# Reading a minibinder's interface with a streptococcal glyoxalase

The surface this binder covers on a glyoxalase from Streptococcus is built mainly of strands and their connecting loops, where aromatic side chains lie among charged ones. The binder, 85 residues long, meets it chiefly with its third and fourth helices.

Target sequence: MTNRGLGSINATLLVTDIEKSRFFYESLLKLKVQYEFYDGRLICYSWGNSDEIILRISQVEEEELASLPKPLGTGVEFILNVGRGYQYAPGSFEKHGYPFIWDGCLVAYDPDGYKWMLAG

Starting binder sequence: MSKKEKKELLAHVGNLEKKKKIAELMKKNYPDDSEVKLFVKMYEKHKDDPKKIKKILNEFMINLVHNLKQLKEEHQKKIIKILLS

Backbone model:
Amino acid sequence: MTNRGLGSINATLLVTDIEKSRFFYESLLKLKVQYEFYDGRLICYSWGNSDEIILRISQVEEEELASLPKPLGTGVEFILNVGRGYQYAPGSFEKHGYPFIWDGCLVAYDPDGYKWMLAG
Amino acid sequence: MSKKEKKELLAHVGNLEKKKKIAELMKKNYPDDSEVKLFVKMYEKHKDDPKKIKKILNEFMINLVHNLKQLKEEHQKKIIKILLS
Repeated sequence: MTNRGLGSINATLLVTDIEKSRFFYESLLKLKVQYEFYDGRLICYSWGNSDEIILRISQVEEEELASLPKPLGTGVEFILNVGRGYQYAPGSFEKHGYPFIWDGCLVAYDPDGYKWMLAG
Repeated sequence: MSKKEKKELLAHVGNLEKKKKIAELMKKNYPDDSEVKLFVKMYEKHKDDPKKIKKILNEFMINLVHNLKQLKEEHQKKIIKILLS
């Protein structure tokens, strides 16, 4: 066995409205749904032609929301490496009227405030 | 964990007894983990529905295999041993 792949890291993001989050990650960021678990309360995503899970979003329930540090999404920034096509990333955002910033790459915030950069 | 190793573990997602044993290990050792808490909530919500409980346990195990390397090494070894026994 080689040393590559000894460990990997992916993130689980707690989200307040799973359907709004799904739109952001699936329609705007173009992540692929690998699994929908627990009646759609946990969605596991991959990128491109890979089946590797790189991101999970998990619906936080109302009673748990009160105990979370707020605002959500602070202290972390995410980068999705979309390759050379990153310069075309604004297309889906513009098509759907979703706010973004161009700062050398696309910068956008998901519905809960998690910051994403689409870079190549 | 390699893609091949992950596929092997997914193919050996065990019988109901093994799933329950692993779920108990996870609840004991990771009670504050958000995904463990979600699992517990779903399990309790549907505890009187055996078909949903079976589905919930299957989903828990699939997600756990994908997250296995994030656990303490001793727990990774215990889970792998249970699954492959």

Every structure and outcome here comes from calculation, and none from a laboratory measurement. Each design is made from, and compared with, the best one so far, called the working design. All changes are to the binder.

## 1. Phe60→Ile

Can isoleucine stand in for Phe60 in helix 4? The design is a far poorer predicted binder. Phe60 hydrogen-bonds through its backbone to the target's Tyr38, and with isoleucine the binder finds no reliable placement. Either residue has that backbone, so the ring may matter for holding the helix in position.

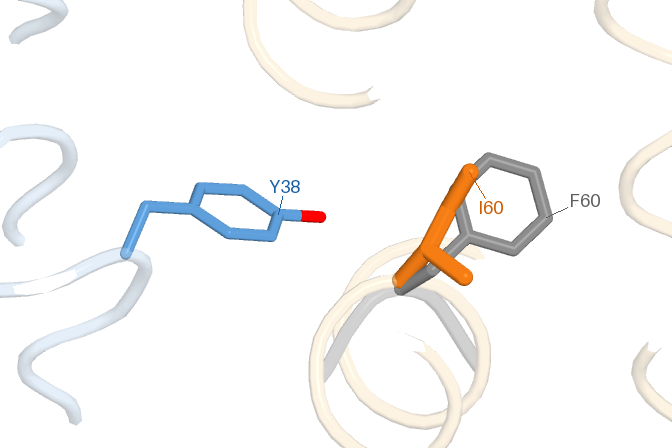
Phe60→Ile beside the target's Tyr38, with the old side chain in gray, the new in orange and target residues in blue. Only one of the repeated predictions is pictured each time, with dashes for its possible hydrogen bonds; the discussion ignores those that don't recur across predictions.

## 2. Glu59→Leu

What happens with Glu59→Leu, one position earlier? This is a much poorer predicted binder. Glu59 lies against the target's Phe37 and Tyr38 and hydrogen-bonds to the backbone of Tyr38. Leucine's side chain cannot make that bond, which may be why no convincing complex emerges.

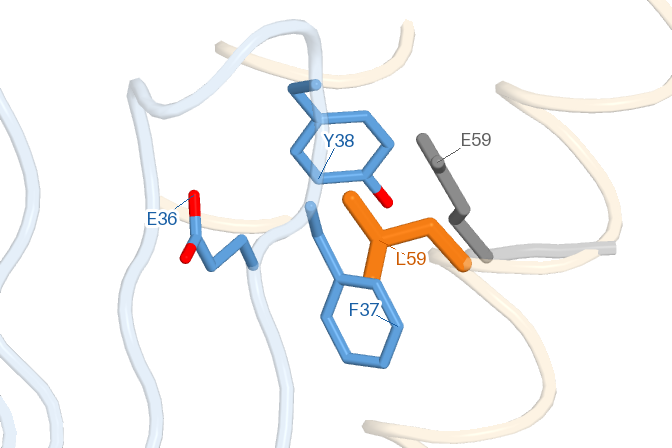
Glu59→Leu, laid onto the earlier design's pose, with the target's Glu36, Phe37 and Tyr38.

## 3. Lys6→Met, Phe39→Ala and Lys41→Ile

How do Lys6→Met in helix 1 and Phe39→Ala and Lys41→Ile in helix 3 fare together? They give a far poorer predicted binder, with no dependable docking. In the working design, Lys6 forms a salt bridge with the target's Glu52, Phe39 grazes its Tyr38, and Lys41 rests on its Glu61 while pairing with its Glu63. Losing positive charge opposite these acids could be costly, but no single change can be blamed.

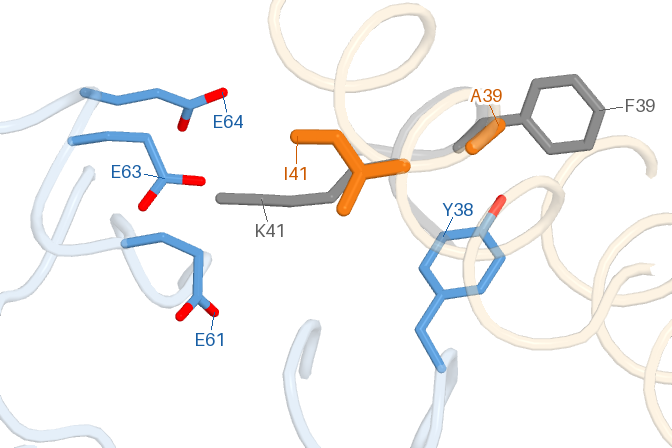
Lys41→Ile and Phe39→Ala, laid onto the earlier design's pose, with the target's Tyr38, Glu61, Glu63 and Glu64.

## 4. Lys45→Tyr

What does Lys45→Tyr do in helix 3? It makes a much poorer predicted binder. Lys45 sits near the target's Arg41, so a neutral residue might be expected to relieve repulsion. Yet the model can no longer place the binder with confidence, and the contacts do not explain why.

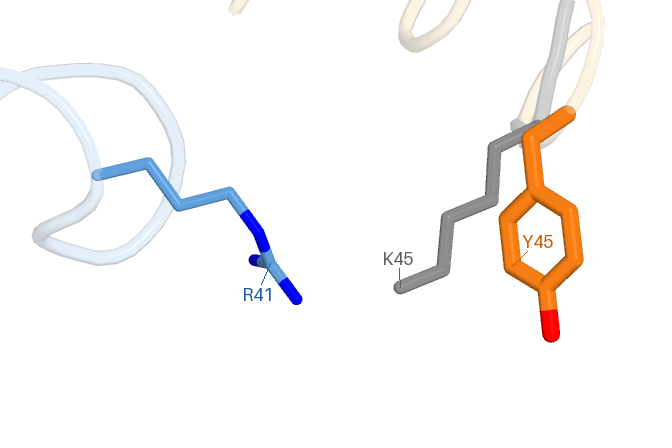
Lys45→Tyr, laid onto the earlier design's pose, near the target's Arg41.

## 5. Lys6→Arg, Ser34→Pro and Glu35→Val

What comes of combining Lys6→Arg with Ser34→Pro and Glu35→Val in helix 3? The result is a better predicted binder and becomes the working design. Position 6 shifts its salt bridge from the target's Glu52 to Asp51, and Pro34, like the serine, only brushes the target's Leu14. Glu35 had touched and hydrogen-bonded to the target's Thr12 and paired with its Arg56, whereas Val35 nestles against its Leu42.

Elsewhere, the binder's Lys3 settles onto the target's Asp51 and Phe39 onto Tyr38, while the binder's Asn67 loses its hydrogen bond to Arg56. The nonpolar contact of valine with leucine may help, but the credit belongs to the set.

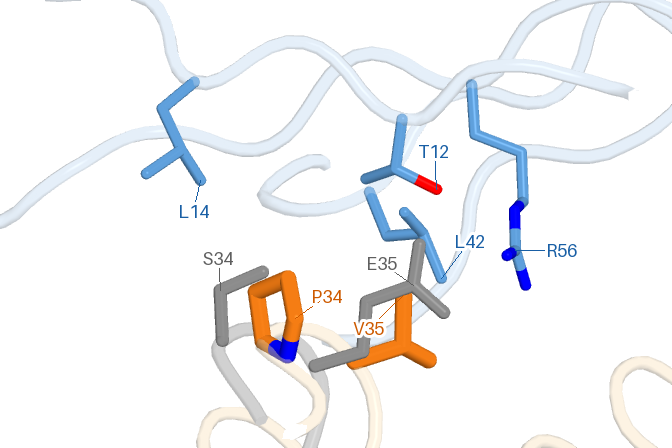
Glu35→Val and Ser34→Pro with the target's Thr12, Leu14, Leu42 and Arg56.

## 6. Lys55→Tyr

How does the binder respond to Lys55→Tyr in helix 4? It becomes a far poorer predicted binder. Lys55 only skims the target's Asp39, and tyrosine makes no lasting contact. The binder's Phe39 and Ile56 both come away from the target's Tyr38, suggesting that the change disturbs packing nearby.

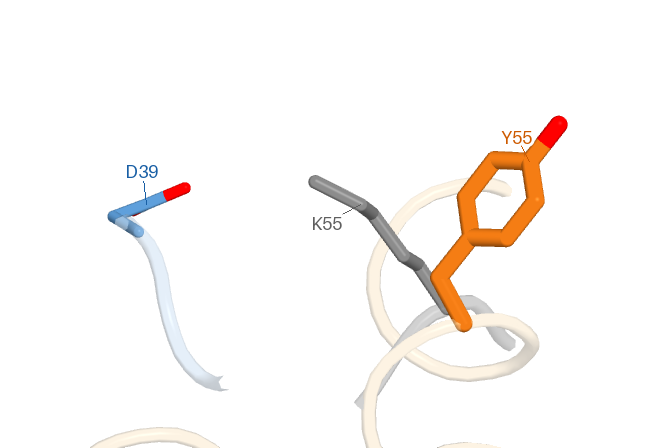
Lys55→Tyr near the target's Asp39.

## 7. Phe39→Val

Is valine enough in place of the binder's Phe39? This design is a poorer predicted binder. Valine still reaches the target's Tyr38, but the binder's Ile56 no longer does. The larger ring probably supports the whole nonpolar cluster around that tyrosine.

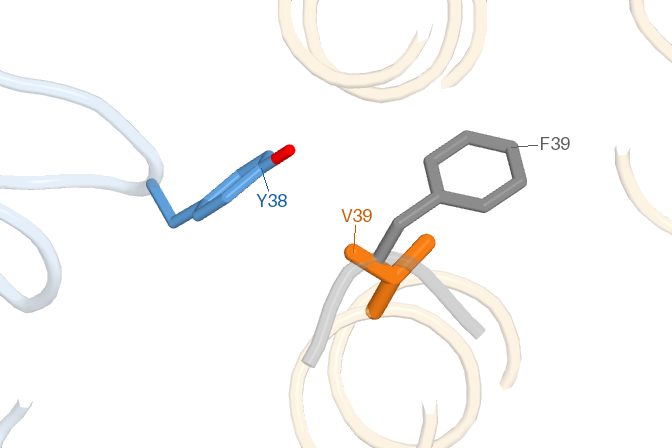
Phe39→Val beside the target's Tyr38.

## 8. Gln70→Glu

Does Gln70→Glu, farther along helix 4, matter? The design is about as good a predicted binder as before, and the change is not kept. Gln70 hydrogen-bonds to the backbone of the target's Ser8, while glutamate merely grazes Ser8 and Asn10. That bond seems to contribute little.

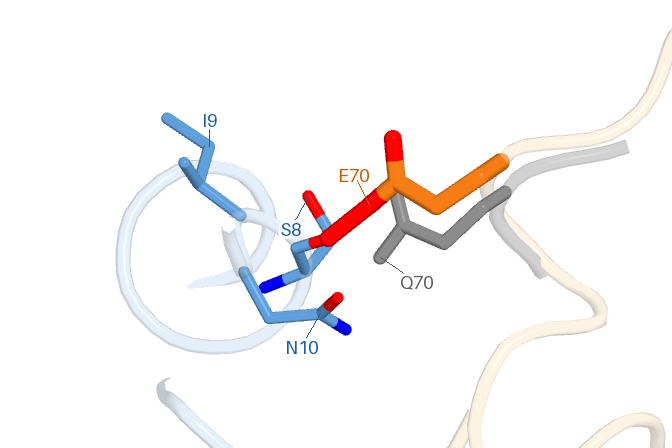
Gln70→Glu with the target's Ser8, Ile9 and Asn10.

## 9. Met1→His, Val35→Tyr and Met42→Gln

Where do Met1→His at the chain's start and Val35→Tyr and Met42→Gln in helix 3 lead? They yield a poorer predicted binder. Position 1 has no stable contact either way. The new tyrosine leaves the target's Leu42 to hydrogen-bond with its Thr12 and lean on its Arg56. Gln42 keeps methionine's contact with the target's Tyr38 but not with its Arg41.

The binder's Leu38 also moves from Arg41 to Leu42, Phe39 leaves Tyr38, Lys45 parts from Arg41, and Asn67 regains its bond to Arg56. The added hydrogen bonds apparently do not repay the altered packing, though the changes cannot be judged separately.

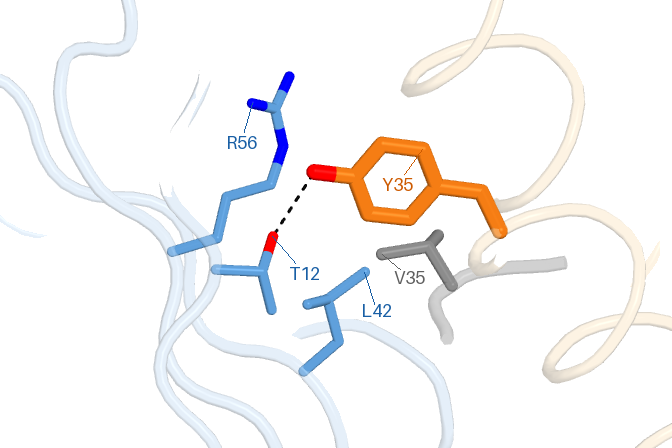
Val35→Tyr with the target's Thr12, Leu42 and Arg56.

## 10. Ile62→Tyr

What follows from Ile62→Tyr in helix 4? The design is a much poorer predicted binder. Like isoleucine, tyrosine lies against the target's Tyr35 and Phe37, and it adds a hydrogen bond to that Tyr35. However, the binder's Lys3 loses its packing on the target's Asp51, Arg6 loses its salt bridge there, and Val35 leaves the target's Leu42. The bigger side chain may shift the whole binder, trading distant contacts for a local one.

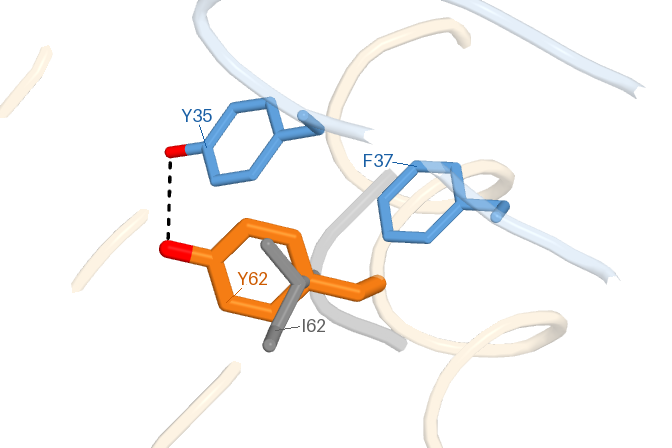
Ile62→Tyr against the target's Tyr35 and Phe37.

## 11. Arg6→Lys, Asn63→His and Gln70→Ile

What if Arg6→Lys is joined by Asn63→His and Gln70→Ile in helix 4? That gives a far poorer predicted binder, with no trustworthy placement. Beforehand, Arg6 pairs with the target's Asp51, Asn63 rests on its Phe37 and hydrogen-bonds to its Arg56, and Gln70 bonds to its Ser8 backbone. Histidine might crowd the space beside Arg56, but it is not tested alone.

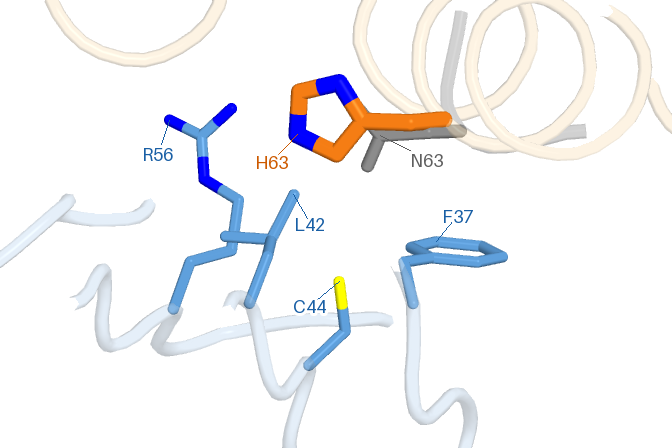
Asn63→His with the target's Phe37, Leu42, Cys44 and Arg56.

## 12. Asn67→Thr

What is the effect of Asn67→Thr in helix 4? This is neither a clearly better nor a poorer predicted binder, so asparagine stays. Its hydrogen bond to the target's Asn10 gives way to glancing contact with Asn10 and Arg56, while the binder's Met42 gains contact with the target's Asp39. The bond appears dispensable.

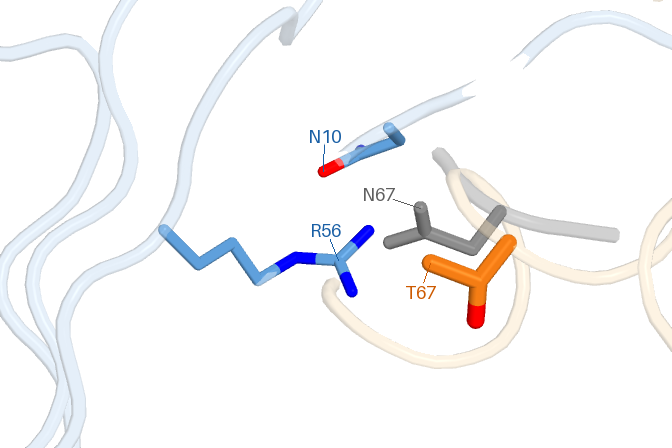
Asn67→Thr near the target's Asn10 and Arg56.

## 13. Met1→Asn, Glu59→Leu and Gln70→Trp

How does a design carrying Met1→Asn, Glu59→Leu and Gln70→Trp perform? It is a far poorer predicted binder and has no credible docked position. Met1 has no regular partner, but the side chains of Glu59 and Gln70 can no longer bond to the target's backbone at Tyr38 and Ser8. Glu59→Leu alone was very damaging in design 2 and may suffice here, leaving the other changes unjudged.

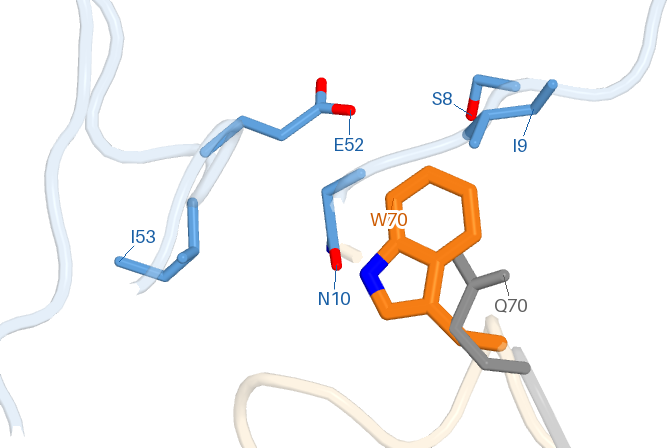
Gln70→Trp with the target's Ser8, Ile9, Asn10, Glu52 and Ile53.

## 14. Arg6→Lys

And Arg6→Lys by itself? The design is a comparable predicted binder, and arginine remains. The salt bridge to the target's Asp51 is replaced by a faint touch on its Glu52. The binder's Lys3 stops packing on Asp51, while Met42 meets the target's Asp39. This suggests that position 6 drove neither the gain in design 5 nor the loss in design 11.

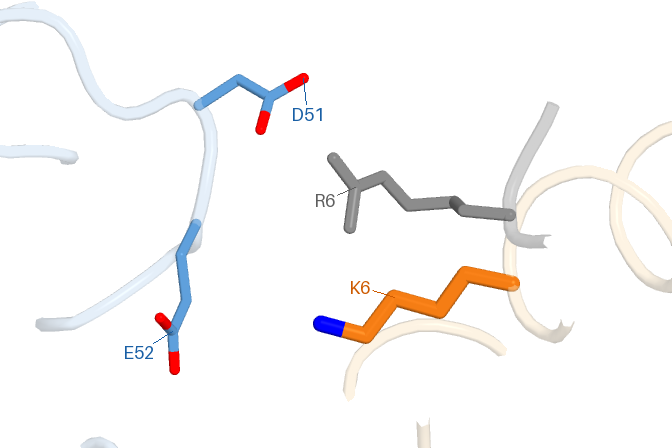
Arg6→Lys near the target's Asp51 and Glu52.

## 15. Met42→His

What does Met42→His bring to helix 3? It makes a better predicted binder, which is carried forward. Methionine lies against the target's Tyr38 and Arg41. Histidine keeps Tyr38 and exchanges Arg41 for the target's Asp39, both touching it and hydrogen-bonding to it. The binder's Lys45 also ceases to sit near the like-charged Arg41. A polar ring plausibly suits a spot bordered by an aromatic residue and an acid.

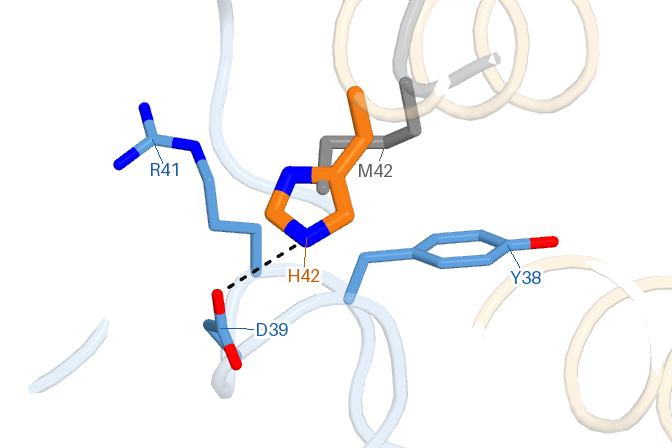
Met42→His with the target's Tyr38, Asp39 and Arg41.

## 16. Asn63→Glu

What does Asn63→Glu do in helix 4? It leaves an essentially equal predicted binder and is not adopted. Glutamate keeps asparagine's contact with the target's Phe37 and replaces the hydrogen bond to its Arg56 with packing and a salt bridge. The binder's Lys3 meanwhile loses a salt bridge to the target's Asp51. Pairing opposite charges does not guarantee a gain.

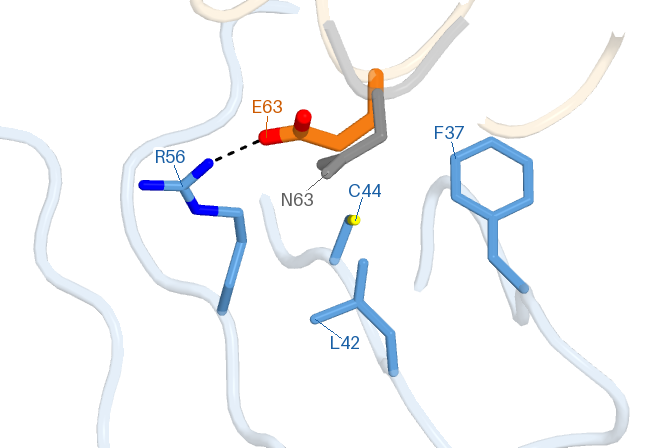
Asn63→Glu with the target's Phe37, Leu42, Cys44 and Arg56.

## 17. Asn63→Asp

And what of Asn63→Asp? This is a better predicted binder and becomes the working design. Aspartate also rests on the target's Phe37 and Arg56 and turns the hydrogen bond to Arg56 into a salt bridge. Since glutamate makes the same contacts, these alone cannot explain the gain. Aspartate may add the charge while preserving asparagine's fit, being one carbon shorter than glutamate.

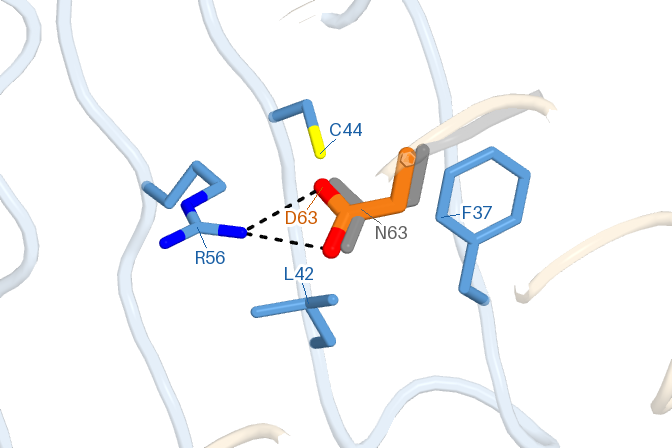
Asn63→Asp with the target's Phe37, Leu42, Cys44 and Arg56.

## What this target wants from a binder

Design 17 is the best overall, a far better predicted binder than the start, with a confidently modelled interface. It carries Lys6→Arg, Ser34→Pro, Glu35→Val, Met42→His and Asn63→Asp.

Final binder sequence: MSKKERKELLAHVGNLEKKKKIAELMKKNYPDDPVVKLFVKHYEKHKDDPKKIKKILNEFMIDLVHNLKQLKEEHQKKIIKILLS

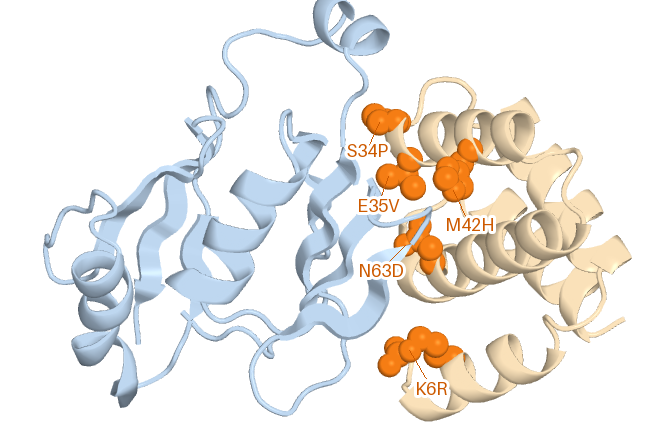
The final complex, with the target in pale blue, the binder in pale orange and side chains that differ from the start as orange spheres.

The predictions favor close packing around the target's Tyr35, Phe37 and Tyr38. On the binder, that means nonpolar Leu38, Ile56 and Ile62, aromatic rings at 39 and 60, and Glu59 bonding to the target's backbone, with His66 also meeting the target's Tyr35.

Around this core, they favor polar groups that fit their partners: histidine at binder position 42 for the target's Asp39, and a short acid at 63 for its Arg56. Pro34 and Val35 cover the target's Leu14 and Leu42, though they were introduced only as part of a set. Lys37 and Lys41 pair with the target's Glu64 and Glu63, but neither was tested alone. Binder positions 6, 67 and 70 tolerate the conservative changes tried singly.

The predictions argue against tyrosine at binder positions 45, 55 and 62, leucine at 59, and smaller branched residues in place of Phe39 or Phe60. A new hydrogen bond or salt bridge appears worthwhile only when the surrounding fit survives.